# Fitting an antibody to a DUF5133 domain

A small helical protein offers an antibody little to hold. On this DUF5133 domain-containing protein from Streptomycetaceae, nonpolar patches lie among charged side chains, beside a loop with exposed backbone. A binder has to cover the patches without stranding polar groups.

Target: MLMAHPAVLKDLVEQYEALRSVHAEASTPEARRRMDDIASTLCVTTGTRDIEAALAAARSRVVEARPAPLLPS

Starting Fv: VH: EVQLVESGGGLVQPGGSLRLSCAASGFTFSDYWMTWVRQAPGKGLEWIGYIMARVGLTYYASWAKSRSTISRDTSKNTVYLQMGSLRAEDMAVYYCARASEKRGFGMDAWGQGTTVTVSS VL: AIRMTQSPSSFSASTGDRVTITCQASESSSDELSWYQQKPGKAPKLLIYYVSNLESGVPSRFSGSGSGTDFTLTISSLQPEDFATYYCAQLGSDDTVEWVFGGGTKVEIK

Predicted starting complex, target first:
């Protein structure tokens, strides 16, 4: 299982979600290929078998790496 | 065997641009990050940026971001560096290197470098 | 982005000497720190990754250590082929995801 830098995981998740939105509105072969490449990368780096599990794992790792909340109260 | 071969170096005028190539062989290109590093004569190593070969995601050194583009062509196992607005301090040997998360992004294979000369 | 201060910038040593080279990061970042050896006219060669892991084929006289902001490369008994320039490099943990090299340490024959 490959480990990924949290900032890279964040960028992959954001790109996947942006492409998923565009793909739902205007499907293109290029967008689908890029989505598949990102999905497989997320699955490998998170050690998961499907994109929804990969997204959940990636989001969890991104949250764990974030700085303390803006306001403590 | 792992091989990285840079090309595209040469003489460039100030204000001009460079376009370098790095042809990769002997490993699964899409499993790696590809990196550009330069070294001015008599100076140390300076990281420029890298690209995740599989998806094309790029990151750059802050000084390079505004005038550099790293790209790849997975069908040719090749990574590219374009840099504009060249100045004398851009004169250097330019190396490509591969990196992986398995080695903490340590650059475990390097090309021989290609030399860019910036004349007045 | 982090800054890496490598010291010393150069020094002279004899075969058999124990050599210590240090890198100090401007702030604590990650354990994605590596060490490279470069000989004149050659590309750099990876010695150590993840602070302390020897790359395949690197002699056991090389070792790496450190944590936080302070990292060390040690050569336990300097050999003739070890006269070279050494660089550390670290991956920042901030959103810029930048690699930063230290300034290098030239190890010269005394």
């Amino acid at each position: 299982m490959l480990m990924a830098h949290p900032a890279v995981l964040k960028d992959l998740v954001e790109q996947y979600e942006a492409l998923r939105s565009v793909h739902a509105e205007a499907s293109t072969p290029e967008a689908r290929r890029r989505m598949d490449d990102i999905a497989s990368t997320l699955c490998v780096t998170t050690g998961t078998r499907d994109i929804e599990a990969a997204l959940a794992a990636a989001r969890s790792r991104v949250v764990e790496a974030r700085p303390a909340p803006l306001l403590p109260s | 065997e792992v091989q990285l071969v840079e090309s595209g170096g040469g003489l460039v005028q100030p204000g001009g641009s460079l376009r370098l190539s790095c042809a990769a062989s002997g490993f699964t290109f899409s499993d790696y990050w590809m990196t550009w590093v330069r070294q001015a004569p008599g100076k140390g190593l300076e990281w420029i940026g890298y690209i995740m070969a599989r998806v094309g995601l790029t990151y750059y050194a802050s000084w390079a971001k505004s005038r550099s583009t790293i790209s790849r062509d997975t069908s040719k196992n090749t990574v590219y560096l374009q840099m504009g607005s060249l100045r004398a301090e851009d004169m250097a040997v330019y190396y490509c290197a591969r990196a992986s998360e398995k080695r903490g992004f340590g650059m475990d294979a390097w090309g021989q470098g290609t030399t860019v000369t910036v004349s007045s | 982005a982090i800054r890496m201060t490598q010291s010393p910038s150069s020094f002279s040593a004899s075969t058999g000497d124990r050599v210590t080279i240090t890198c100090q990061a401007s702030e604590s970042s990650s354990d994605e720190l590596s060490w490279y050896q470069q000989k004149p006219g050659k590309a750099p060669k990876l010695l150590i990754y993840y602070v302390s892991n020897l790359e395949s084929g690197v002699p056991s006289r090389f070792s790496g250590s450190g944590s936080g902001t302070d990292f060390t490369l040690t050569i336990s008994s300097l050999q003739p082929e070890d006269f070279a320039t050494y660089y550390c490099a670290q991956l920042g943990s901030d959103d810029t995801v930048e690699w930063v090299f230290g300034g290098g340490t030239k190890v010269e024959i005394k």

All structures and binding changes here were computed, not measured. Binder residues are labelled VH or VL and numbered sequentially along each chain; unlabelled residues are the target's. Each round modified the best design so far and was compared with it.

## Round 1: VH K102G, VL D95Y

VH K102 grazed L2, and VL D95 grazed A7. The variant's predicted affinity was seemingly unchanged, and it was set aside. The glycine made no lasting contact and the tyrosine only brushed L71, suggesting both positions were peripheral.

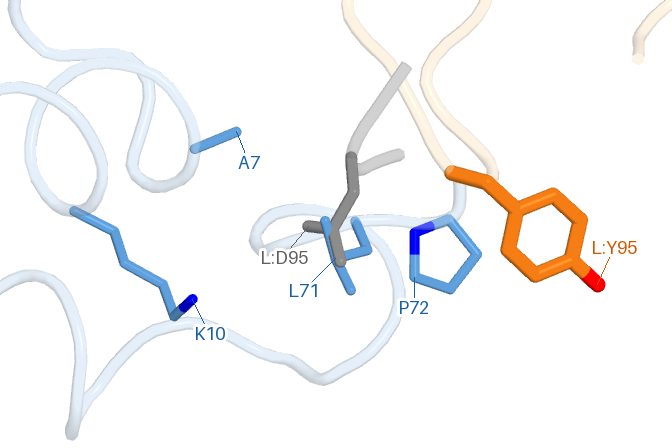
VL D95Y near A7 and L71, with the old side chain gray, the new one orange and target residues blue. Dashes in these pictures mark polar contacts in a single prediction; the description keeps to bonds found in a majority of the models.

## Round 2: VH M52Q, V55I, E101I, VL D94N

VH M52 lay against L12 and T41. VH V55 touched D37 and I38 and made a backbone hydrogen bond to R34. VH E101 met M3, while VL D94 skimmed H5 and A7.

In predicted binding, these substitutions made the binder superior, and all were kept. The pose shifted: VH Q52 retained only T41, VH I55 added T41, and VH I101 reached T45. VL N94 nestled against P6 and A65, hydrogen-bonding to the backbones of A7 and A65. Shedding charge where surfaces meet may have helped, though no substitution can take sole credit.

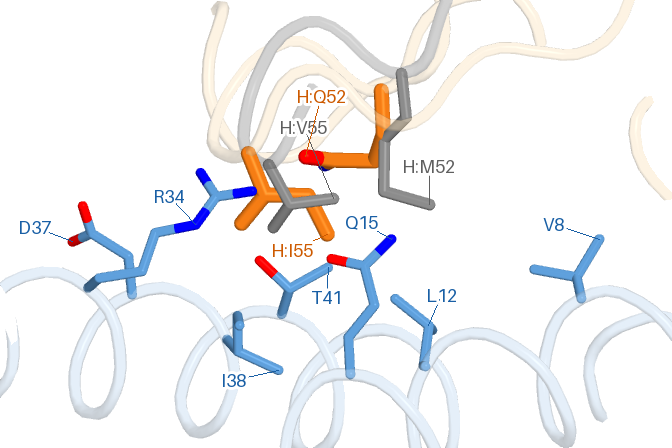
VH V55I and M52Q beside L12, R34, D37, I38 and T41.

## Round 3: VH D31G, VL G92S

VH D31 lightly touched V44, as VL G92 did H5. The pair strongly disfavored complex formation in the model, leaving no reliable pose. Such faint contacts cannot explain this; adding or removing glycine may have altered loop shape.

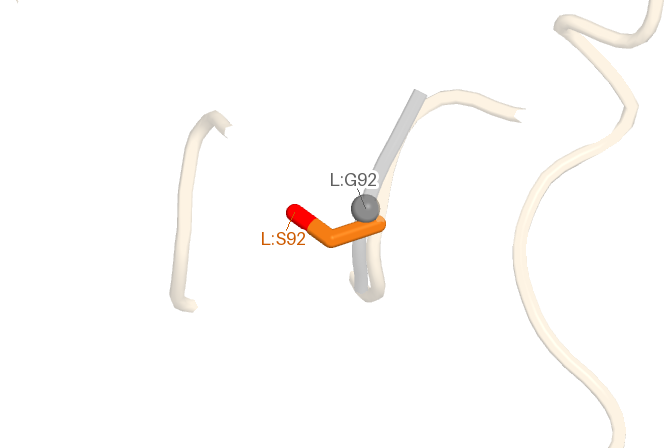
VL G92S, with no target residue close enough to draw.

## Round 4: VH I55F, VL T96S

VH I55 sat against D37, I38 and T41, and VL T96 made a backbone hydrogen bond to H5. Predicted binding went down sharply, and the pose became uncertain. Serine could keep a backbone bond, so suspicion fell on the bulky phenylalanine.

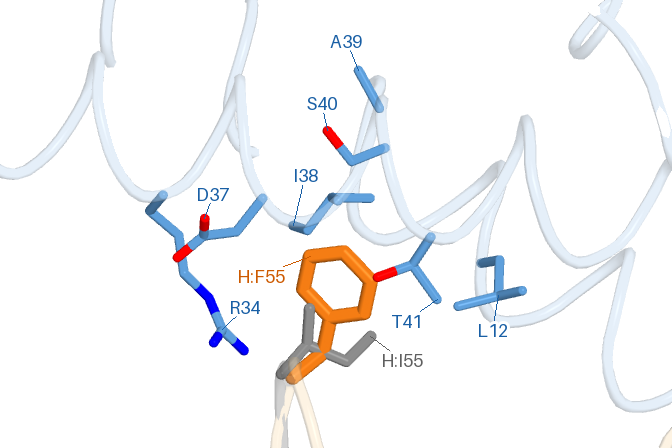
VH I55F near D37, I38 and T41, overlaid on the earlier pose.

## Round 5: VH R54Q, I55F, VL S30H, L91V

VH R54, beside VH I55, touched D37 and S40 and hydrogen-bonded to T41. VL L91 rested on H5, which VL S30 grazed. In the model, this set appeared to compromise binding severely, with no dependable placement. Phenylalanine recurred, but losing a positive charge near acidic D37 could also have mattered.

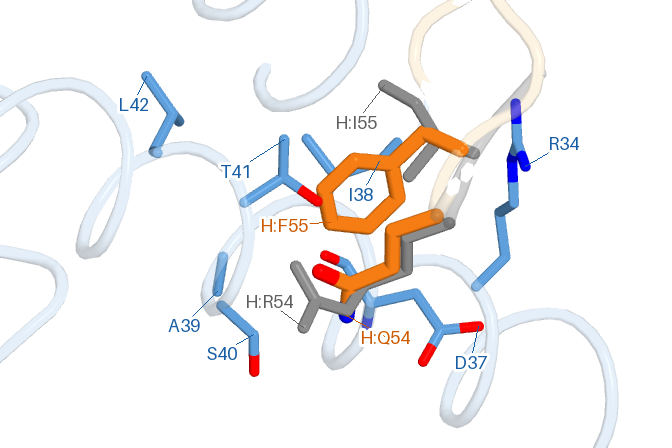
VH I55F and R54Q near D37, S40 and T41, overlaid on the earlier pose.

## Round 6: VH I55D, VL Y50W, L91S, D95F

VH I55 covered I38 and its neighbors, VL Y50 met L2, VL L91 met H5, and VL D95 brushed A7. The substitutions greatly reduced predicted affinity and left the pose unresolved. Among several possible causes, the new aspartate would have faced like-charged D37.

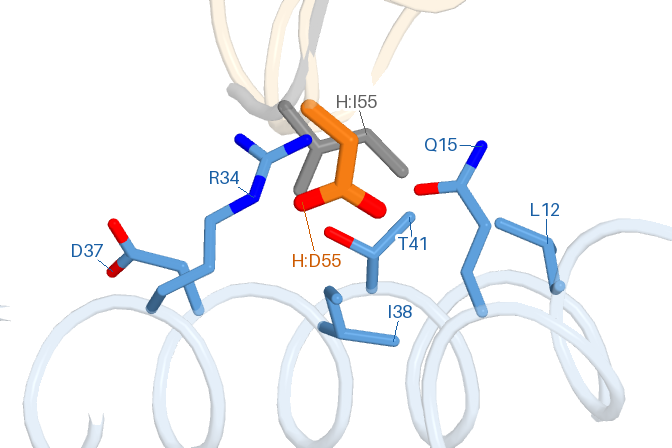
VH I55D near R34, D37 and I38, overlaid on the earlier pose.

## Round 7: VL E32I, G92D, N94S, D95N

VL E32 hydrogen-bonded to the side chain and backbone of H5, and VL N94 held P6, A7 and A65. VL G92 and VL D95 made glancing contacts. The variant's predicted affinity was lower, with no trustworthy pose. Isoleucine's side chain cannot hydrogen-bond, which may have loosened the grip on H5.

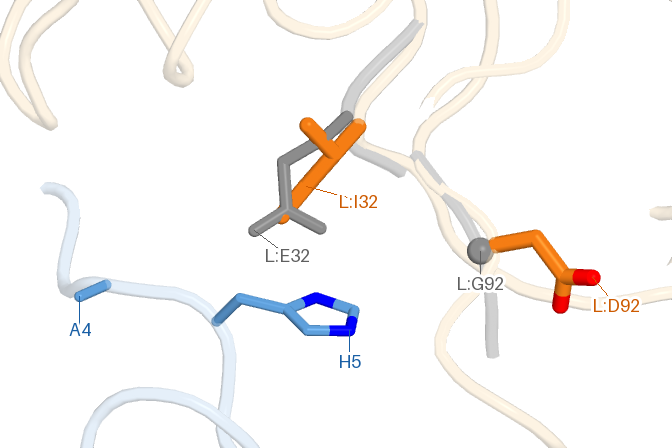
VL E32I and G92D near A4 and H5, overlaid on the earlier pose.

## Round 8: VH F105I, VL N94V

VH F105 covered A4 and V8, while VL N94 bridged P6, A7 and A65. These substitutions made the binder inferior in predicted binding. The isoleucine lost steady contact, and the valine kept only A65, without hydrogen bonds. Both probably lacked the reach or shape required.

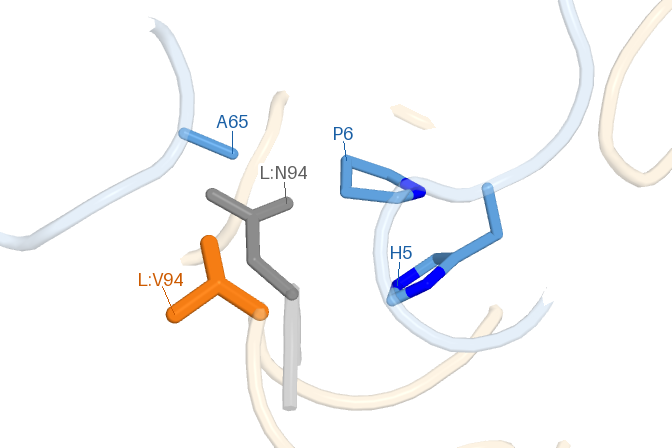
VL N94V beside H5, P6 and A65.

## Round 9: VH D31P, Y59L

VH D31 skimmed V44; VH Y59 lay against V8 and D11 and hydrogen-bonded to the latter. The pair was predicted to disfavor complex formation heavily, and no convincing pose emerged. Leucine has no hydroxyl to offer D11, and proline may have distorted its loop.

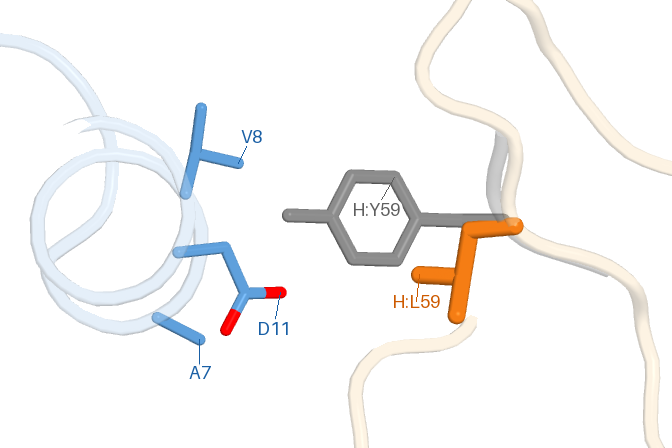
VH Y59L near A7, V8 and D11, overlaid on the earlier pose.

## Round 10: VH D31S, VL S93R

VH D31 brushed V44, and VL S93 made a backbone hydrogen bond to H5. Computed binding went down. Both contacts survived, so they did not explain the decline.

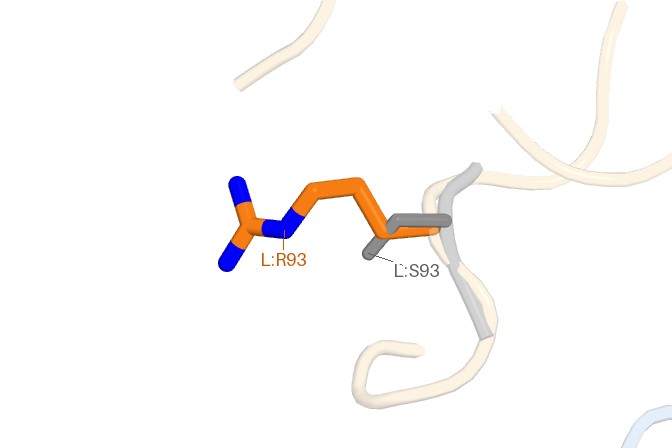
VL S93R, with no target residue within drawing distance.

## Round 11: VH K102P, F105L

VH K102 had no stable contact, whereas VH F105 covered A4 and V8. The pair appeared to compromise modelled binding, and the pose was uncertain. As in round 8, an aliphatic side chain may have replaced the ring poorly, although proline could also have bent the loop.

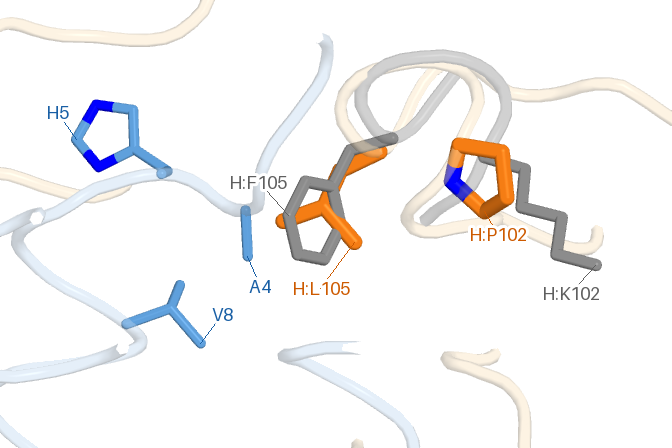
VH F105L and K102P near A4, H5 and V8.

## Round 12: VH R103I, VL W99P

Neither VH R103 nor VL W99 touched the target consistently. The substitutions enhanced predicted affinity and were carried forward. Neither replacement made steady contact either, but VH I101 gained A4, VH F105 lost it, and packing loosened at V8 and D11. Any benefit was presumably indirect, through loop positioning.

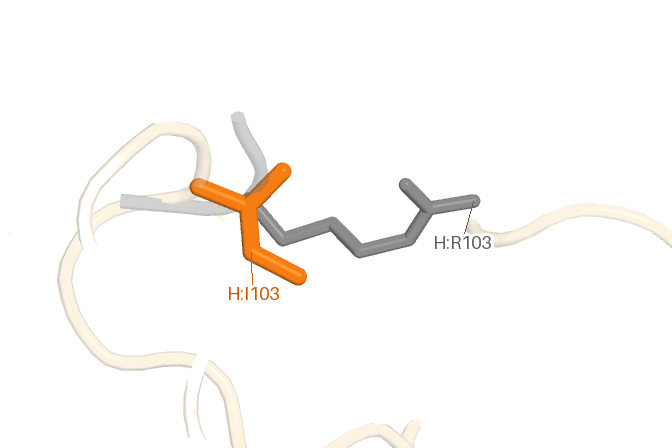
VH R103I, with no target residue near enough to show.

## Round 13: VH D31P, I55L, VL S93P, N94D

VH D31 now rested on V44, and VH I55 on D37, I38 and T41. VL S93 bonded through its backbone to H5, and VL N94 held P6, A7 and A65. The variant's predicted affinity was far lower, without a reliable pose. Backbone strain from the prolines, leucine's different branching or the new charge could each have contributed.

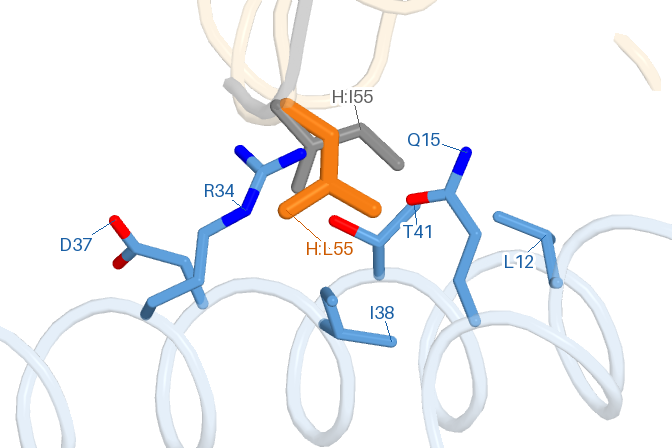
VH I55L near D37, I38 and T41, overlaid on the earlier pose.

## Round 14: VH T58I, VL E32Y

VH T58 had no lasting contact, while VL E32 touched and hydrogen-bonded to H5. The pair made the binder far superior in predicted binding, and both were kept. VL Y32 lay against H5 and hydrogen-bonded to the backbones of M3 and A4. VH F105 also reached H5, and VL L91 traded packing there for a backbone hydrogen bond. VH I58 remained out of contact, making tyrosine, with its ring and hydroxyl, the likelier contributor, though it was never tested alone.

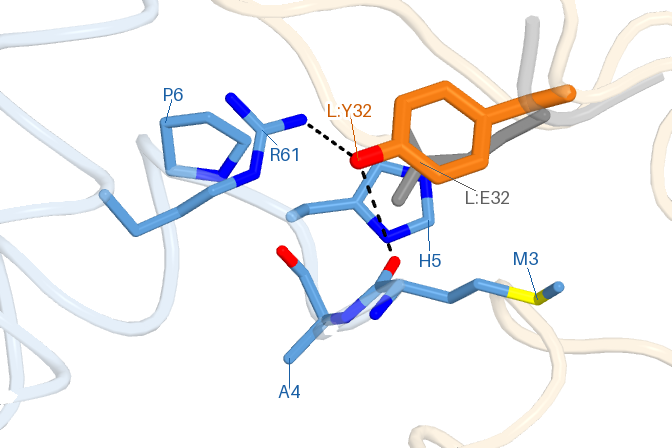
VL E32Y beside M3, A4 and H5.

## Round 15: VH I101G, VL N94D

VH I101 covered A4 and T45, and VL N94 touched P6 and A65 while pairing backbones with A7. The substitutions strongly disfavored predicted complex formation. Both replacements merely grazed the target, and VH F105 lost V8. Glycine probably left a gap, while charged aspartate may have preferred water.

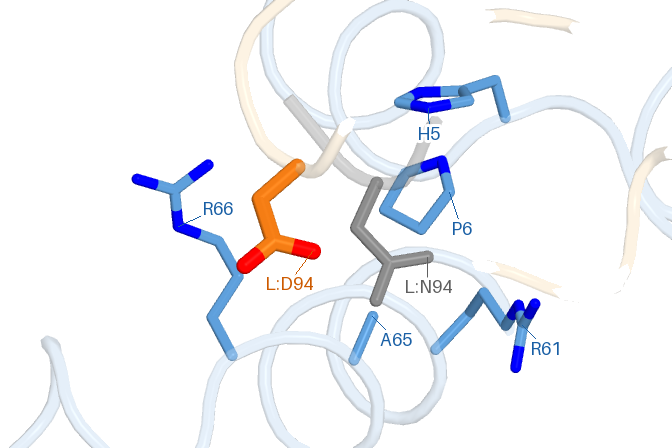
VL N94D near H5, P6, A65 and R66.

## The resulting design

Round 14 gave the best design overall, with a confidently modelled interface and predicted binding far above the start. It carried VH M52Q, V55I, T58I, E101I and R103I, plus VL E32Y, D94N and W99P.

Final Fv: VH: EVQLVESGGGLVQPGGSLRLSCAASGFTFSDYWMTWVRQAPGKGLEWIGYIQARIGLIYYASWAKSRSTISRDTSKNTVYLQMGSLRAEDMAVYYCARASIKIGFGMDAWGQGTTVTVSS VL: AIRMTQSPSSFSASTGDRVTITCQASESSSDYLSWYQQKPGKAPKLLIYYVSNLESGVPSRFSGSGSGTDFTLTISSLQPEDFATYYCAQLGSNDTVEPVFGGGTKVEIK

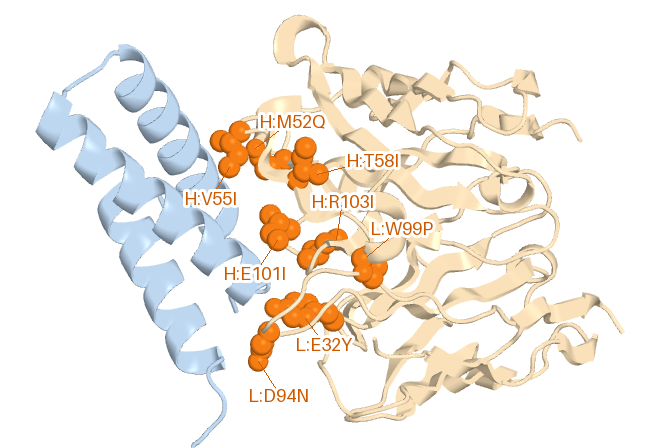
The final complex, target pale blue and binder pale orange, with substituted side chains as orange spheres.

## What this target wants

Around the M3–H5 loop and V8, the predictions favored aromatic rings: VL Y32, whose hydroxyl suits exposed backbone, along with VH F105, VH W33 and VH Y59, which also hydrogen-bonded to D11. They favored a neutral amide, VL N94, beside P6, A7 and A65.

Along the R34–T45 stretch, they favored compact, branched VH I55 against I38, positive VH R54 beside D37 and T41, and nonpolar VH I101 spanning T45 and A4.

Since substitutions always came in groups, the cautions are inferences. The predictions argued against aromatic or acidic residues at VH 55, aspartate at VL 94, and shrinking VH 59, 101 or 105. Every variant that replaced VH D31 or VL G92 also fared worse, so a light contact did not guarantee a safe substitution.